# Mutations in a nanobody designed against an SCP domain-containing protein

The target was an SCP domain-containing protein from Kickxellaceae.

Target sequence, possibly a single domain of the protein: MLCLINALRSDQNLFPVVYHNKLIQLAQEHAEYQSTHQAVTHVDSAGQIGDRLTRLGFQWSVLAENVGAGAPNVTAMMNVWVKSPRHLANILHPDIKYLGAGVSKGYWVQDFAAPLKNEHNLLKEKIETCPSTSNPTIYT

Starting nanobody, numbered sequentially rather than by an antibody scheme: QLQLVESGGGLVQAGGSLRLSCTASGSTIMRGWFRQGPGKEREFVAVIDWEIDMTYYVDSVKGRFTISRDNAKNTLYLQMNSLKSEDTAVYYCAAKTFEEPGKIYWGKGTRVTVSS

Every structure and every effect on binding described here was computed, and none was measured in an experiment.

## Y56R

The predicted affinity of the Y56R candidate came out behind that of the starting design. Binder Tyr56 had rested against target Asn6 and Pro16, whereas arginine yielded no reliable model of the complex. An aromatic ring probably suited the proline surface better than a flexible, charged chain, and tyrosine was kept.

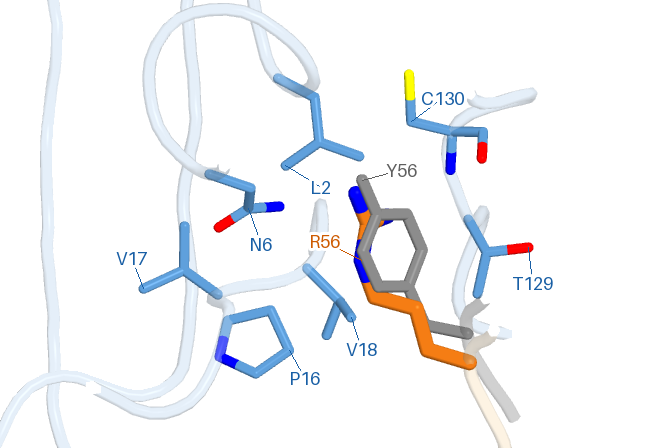
Y56R near target Asn6, Pro16 and Val18, with the old side chain in gray, the new one in orange and target residues in blue. Dashes in these pictures mark polar contacts in a single prediction; only those that persist from model to model count as bonds in the text.

## A94P

Modelled binding after A94P moved downward from the starting design. Binder Ala94 had touched target Phe15, but with proline the nanobody could not be placed with confidence. Proline lacks a backbone amide hydrogen and may have distorted the framework strand leading into the third binding loop.

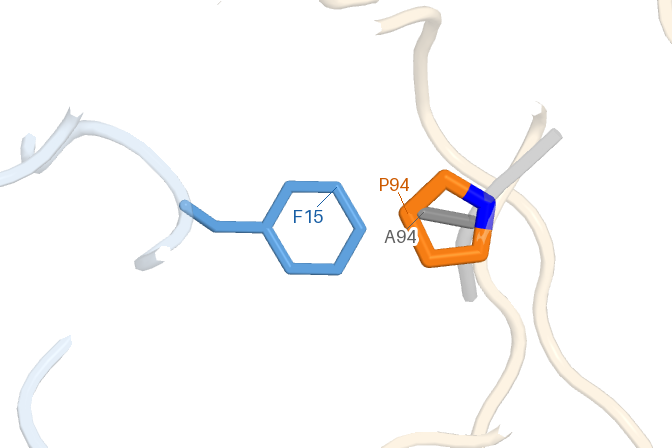
A94P beside target Phe15, with the variant laid onto the earlier design's pose.

## I104M

With I104M, binding was predicted to be far better than in the starting design. Binder residue 104 lay against target Phe15 both before and after, but the pose shifted. Binder Phe34 now reached target Leu14, binder Phe44 reached target Phe15, and binder Lys96 formed a salt bridge with target Asp95, while binder Met54 left target Val18.

The unbranched, flexible methionine may have let the nanobody settle more closely around this hydrophobic target loop. The candidate became the best design so far.

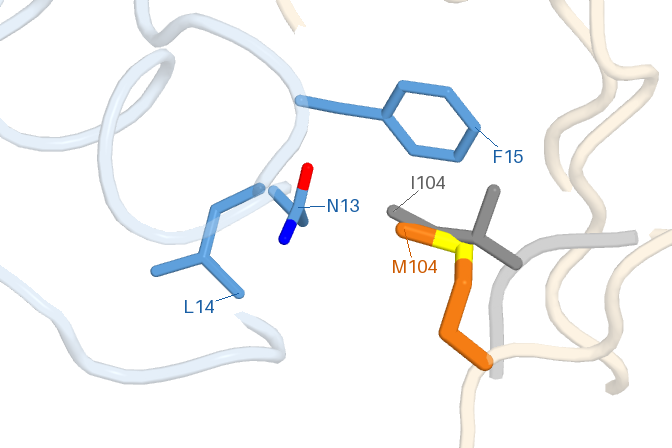
I104M beside target Asn13, Leu14 and Phe15.

## F98A

The computed affinity of the F98A candidate came out about even with that of the I104M design. Binder Phe98 had leaned on target Lys117, and alanine made no lasting contact in its place. The ring therefore seemed to contribute little, although removing it brought no advantage and it was retained.

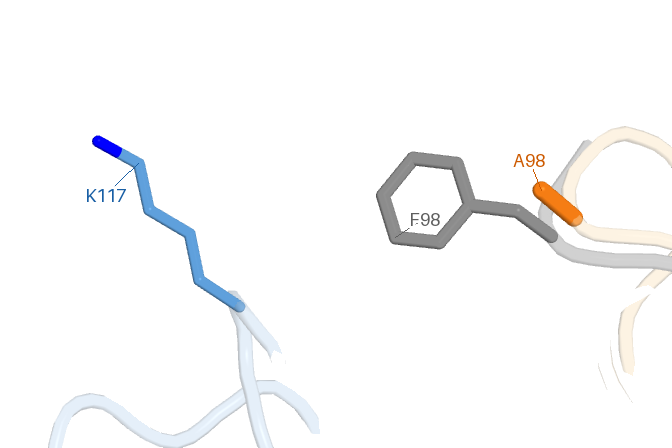
F98A near target Lys117.

## I52W/M104F

In the model, binding after I52W/M104F fell far below that of the best design so far. The pose shifted, binder residue 52 exchanged target Leu123 for Tyr98 and His120, and binder Met54 lost target Ile127. Binder Phe104 touched target Leu14 as well as Phe15. The larger rings thus found new partners but may have fitted poorly, and this candidate alone could not separate their effects.

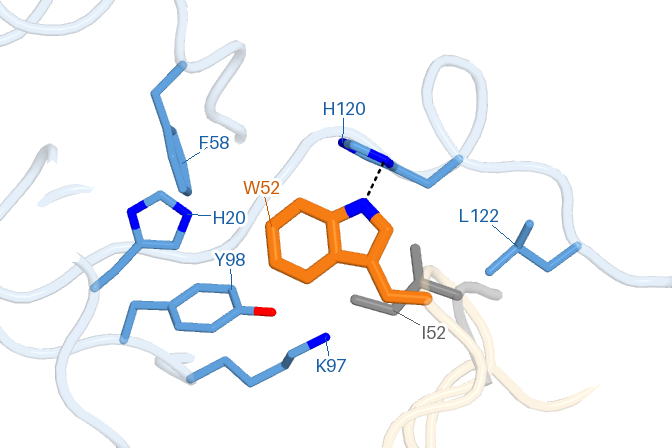
I52W near target Lys97, Tyr98 and His120, with the old binder laid onto the new pose.

## D49Y/M104V

With D49Y/M104V, binding was expected to be far poorer than in the I104M design, and no dependable pose emerged. Binder Asp49 had formed a salt bridge with target Lys97, which neutral tyrosine could not replace. Valine offered a shorter, branched side chain where binder Met104 had met target Phe15. Either change, or both, could have caused the decline.

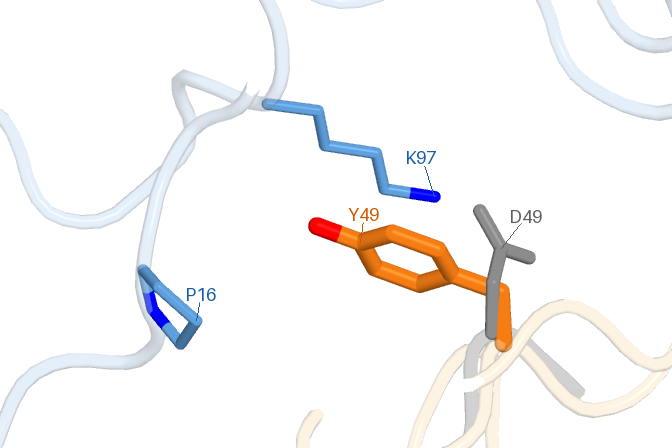
D49Y near target Pro16 and Lys97, with the variant laid onto the earlier design's pose.

## E51D

Set against the best design so far, the E51D candidate came out roughly level in predicted affinity. Binder Glu51 had made a hydrogen bond to the backbone of target Asn118. The shorter aspartate instead lay against target Asn118 and His120, and binder Ile52 lost target Leu123. With the charge preserved, the two arrangements appeared comparable, and glutamate stayed.

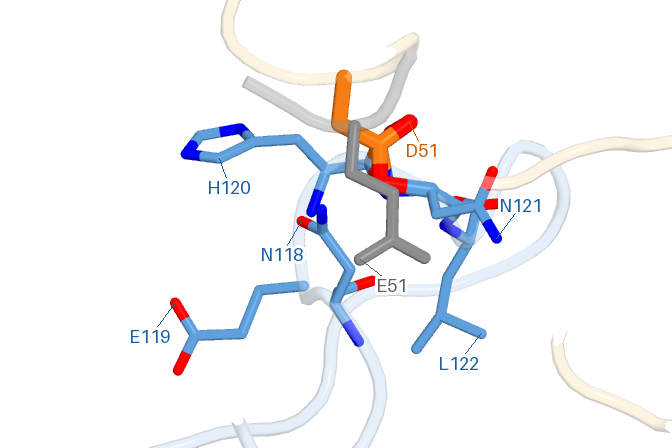
E51D near target Asn118, Glu119 and His120, with the old binder laid onto the new pose.

## G102Q

Computed binding after G102Q moved downward relative to the I104M design. Binder Gln102 kept glycine's backbone hydrogen bond to target Asp95 and added packing against that residue, but the salt bridge from binder Lys96 to the same aspartate disappeared. The new side chain may have crowded this part of the interface.

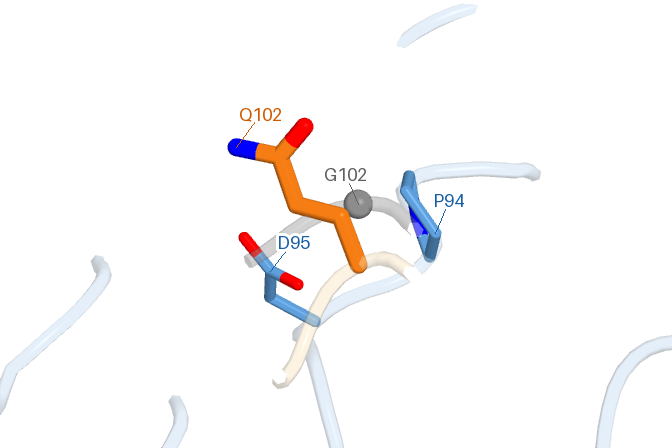
G102Q beside target Pro94 and Asp95.

## V47F/F98Q

With V47F/F98Q, binding was predicted to be poorer than in the best design so far. Binder residue 47 still lay against target Phe15 and Pro16, and binder residue 98 against target Lys117, so the contacts did not explain the decline. Phenylalanine may have been too bulky in place of valine, but neither mutation was tested alone.

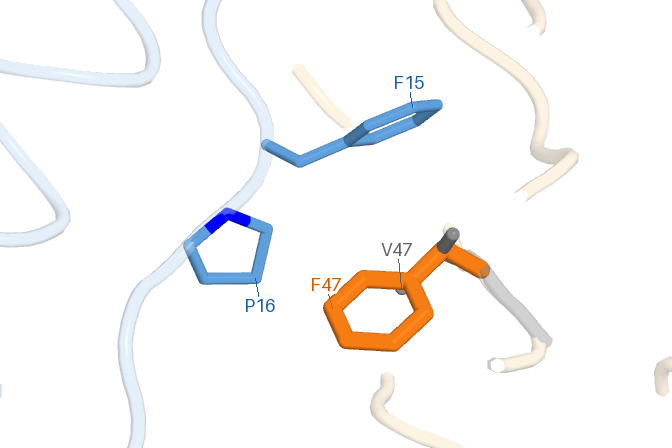
V47F beside target Phe15 and Pro16, with the old binder laid onto the new pose.

## G102A

The modelled affinity of the G102A candidate fell behind that of the I104M design. Binder Ala102 retained the backbone hydrogen bond to target Asp95 and also touched target Pro94. However, binder Lys96 again lost its salt bridge, and binder Ile52 lost target Leu123. Since even a methyl group was unfavorable, the position probably needed glycine's small size or backbone freedom.

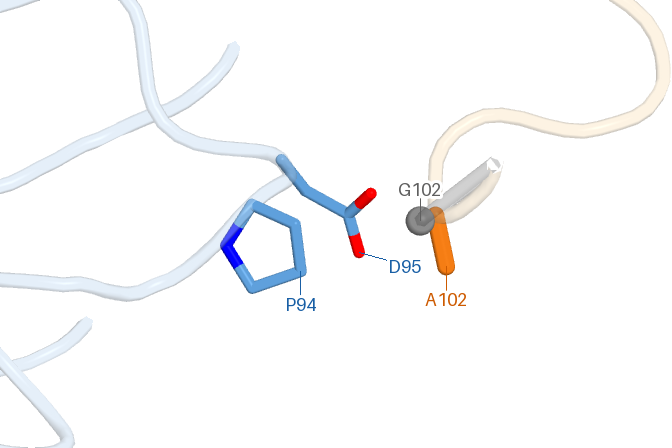
G102A beside target Pro94 and Asp95, with the old binder laid onto the new pose.

## R31M

According to the model, binding after R31M moved upward from the I104M design. Binder residue 31 only grazed target Phe15 in either form, and the contacts changed elsewhere. Binder Glu51 gained a salt bridge with target Lys97, and binder Ile52 settled against target Lys97 and Tyr98. Meanwhile, binder Met30 left target Lys97, and binder Lys96 lost its salt bridge with target Asp95, which was evidently dispensable.

Removing a positive charge may have made the nanobody more accommodating to the target lysine. R31M/I104M became the best design so far.

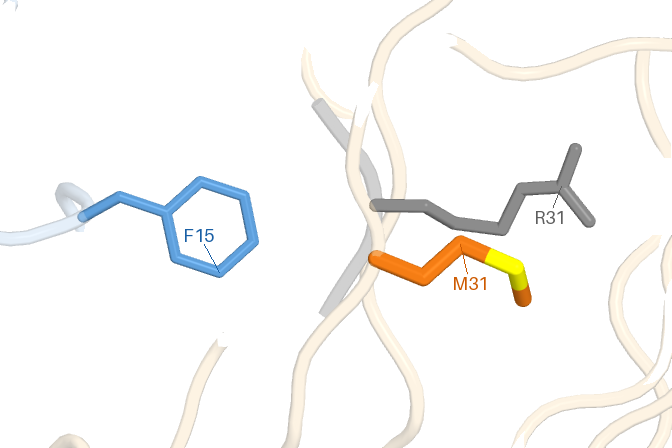
R31M near target Phe15.

## M30A/E99A

With M30A/E99A added, binding was expected to be better than in R31M/I104M. Binder Ala30 touched target Phe15 as methionine had, and binder residue 99 had no consistent target partner before or after. The contacts left the gain unexplained, and it could not be assigned to either mutation. Both were carried forward into the best design so far.

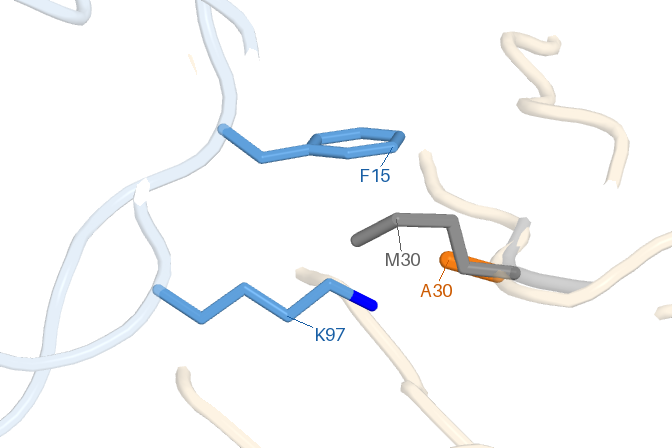
M30A near target Phe15 and Lys97.

## F98I

The predicted affinity of the F98I candidate came out about even with that of the best design so far. Binder Ile98 rested on target Lys117 just as phenylalanine had. Together with the alanine result, this suggested a tolerant position that did not require an aromatic ring. The mutation was not adopted.

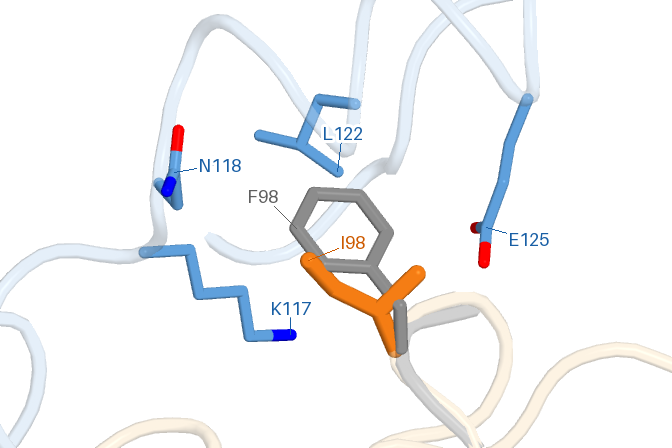
F98I near target Lys117 and Asn118, with the old binder laid onto the new pose.

## I29Y/G32A

Modelled binding after I29Y/G32A dropped far below that of the best design so far. Binder residue 29 merely brushed target Lys97 in both forms. Binder Ala32 pressed on target Phe15, which glycine had scarcely reached, while binder Phe34 and Phe44 lost target Leu14 and Phe15, respectively. The added methyl group may have displaced the target loop, although a contribution from the tyrosine could not be excluded.

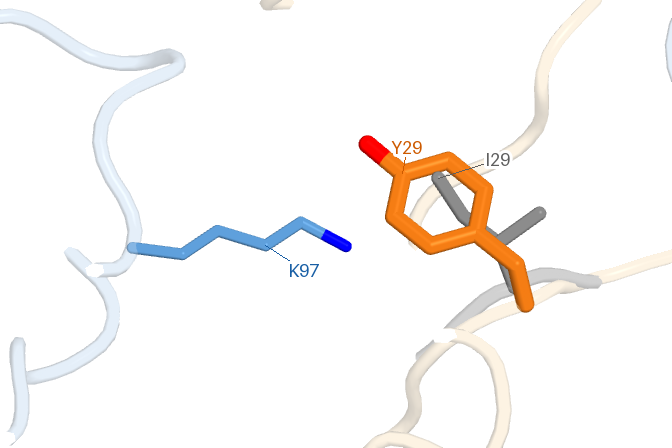
I29Y near target Lys97, with the old binder laid onto the new pose.

## I52W

With I52W alone, binding was predicted to be far poorer than in the best design so far. Binder Ile52 had fitted against target Lys97, Tyr98 and Pro115. Tryptophan lost the tyrosine contact, and the return of the salt bridge between binder Lys96 and target Asp95 did not compensate. The indole was probably too large for this site, consistent with the result for I52W/M104F.

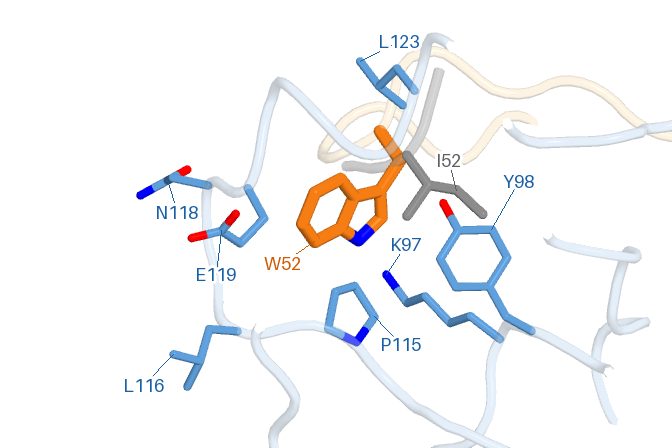
I52W near target Lys97, Tyr98 and Pro115.

## K96W/F98W

The computed affinity of the K96W/F98W candidate came out far behind that of the best design so far, and its placement on the target was uncertain. Binder Lys96 had lain along target Phe15 and donated a hydrogen bond to the backbone of target Pro94, while binder Phe98 had touched target Lys117. The earlier tolerance at position 98 made loss of the binder's lysine the likelier cause, but neither tryptophan was tested separately.

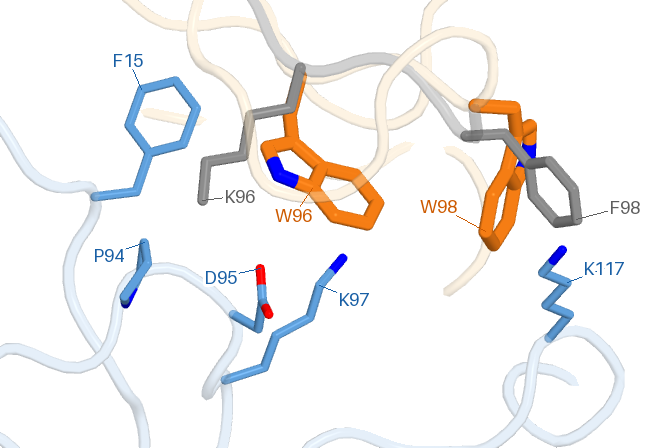
K96W/F98W near target Phe15, Pro94, Asp95 and Lys117, with the variant laid onto the earlier design's pose.

## M30A/R31M/E99A/I104M

The best design overall carried M30A/R31M/E99A/I104M. Its predicted binding was far better than that of the starting nanobody, and its interface was modelled with confidence.

Final sequence: QLQLVESGGGLVQAGGSLRLSCTASGSTIAMGWFRQGPGKEREFVAVIDWEIDMTYYVDSVKGRFTISRDNAKNTLYLQMNSLKSEDTAVYYCAAKTFAEPGKMYWGKGTRVTVSS

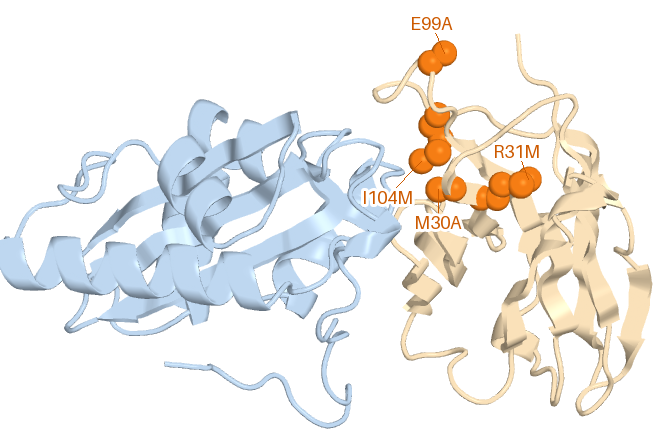
The whole final complex, with the target in pale blue, the binder in pale orange and side chains that differ from the start as orange spheres.

## What the predictions favored

The predictions favored a closely fitted, largely hydrophobic surface around the target loop from Asn13 to Pro16. Target Phe15 was its center, contacted by binder Ala30, Phe34, Phe44, Val47, Ala94, Lys96 and Met104. Flexible methionine was much preferred to isoleucine at binder position 104. Alongside, binder Arg42 and Trp106 met target Asn13, and binder Tyr56 supplied both a ring against target Pro16 and Val18 and a hydrogen bond to target Asn6.

Around target Lys97, the preferred design offered acidic side chains at binder positions 49 and 51 and a medium-sized aliphatic one at 52, with neutral methionine in place of arginine at 31. At target Pro94 and Asp95, it kept hydrogen bonds from binder Lys96 and the backbone of binder Gly102. Alanines at binder positions 30 and 99 were favored as a pair, while position 98 accepted phenylalanine, isoleucine or alanine about equally.

The binder mutations to avoid were arginine at 56, proline at 94, tryptophan at 52, and alanine or glutamine at 102. The combinations I52W/M104F, D49Y/M104V, V47F/F98Q, I29Y/G32A and K96W/F98W were also disfavored. Every candidate that introduced a larger aromatic side chain had weaker predicted binding, which suggested that this target rewarded close fit more than added bulk.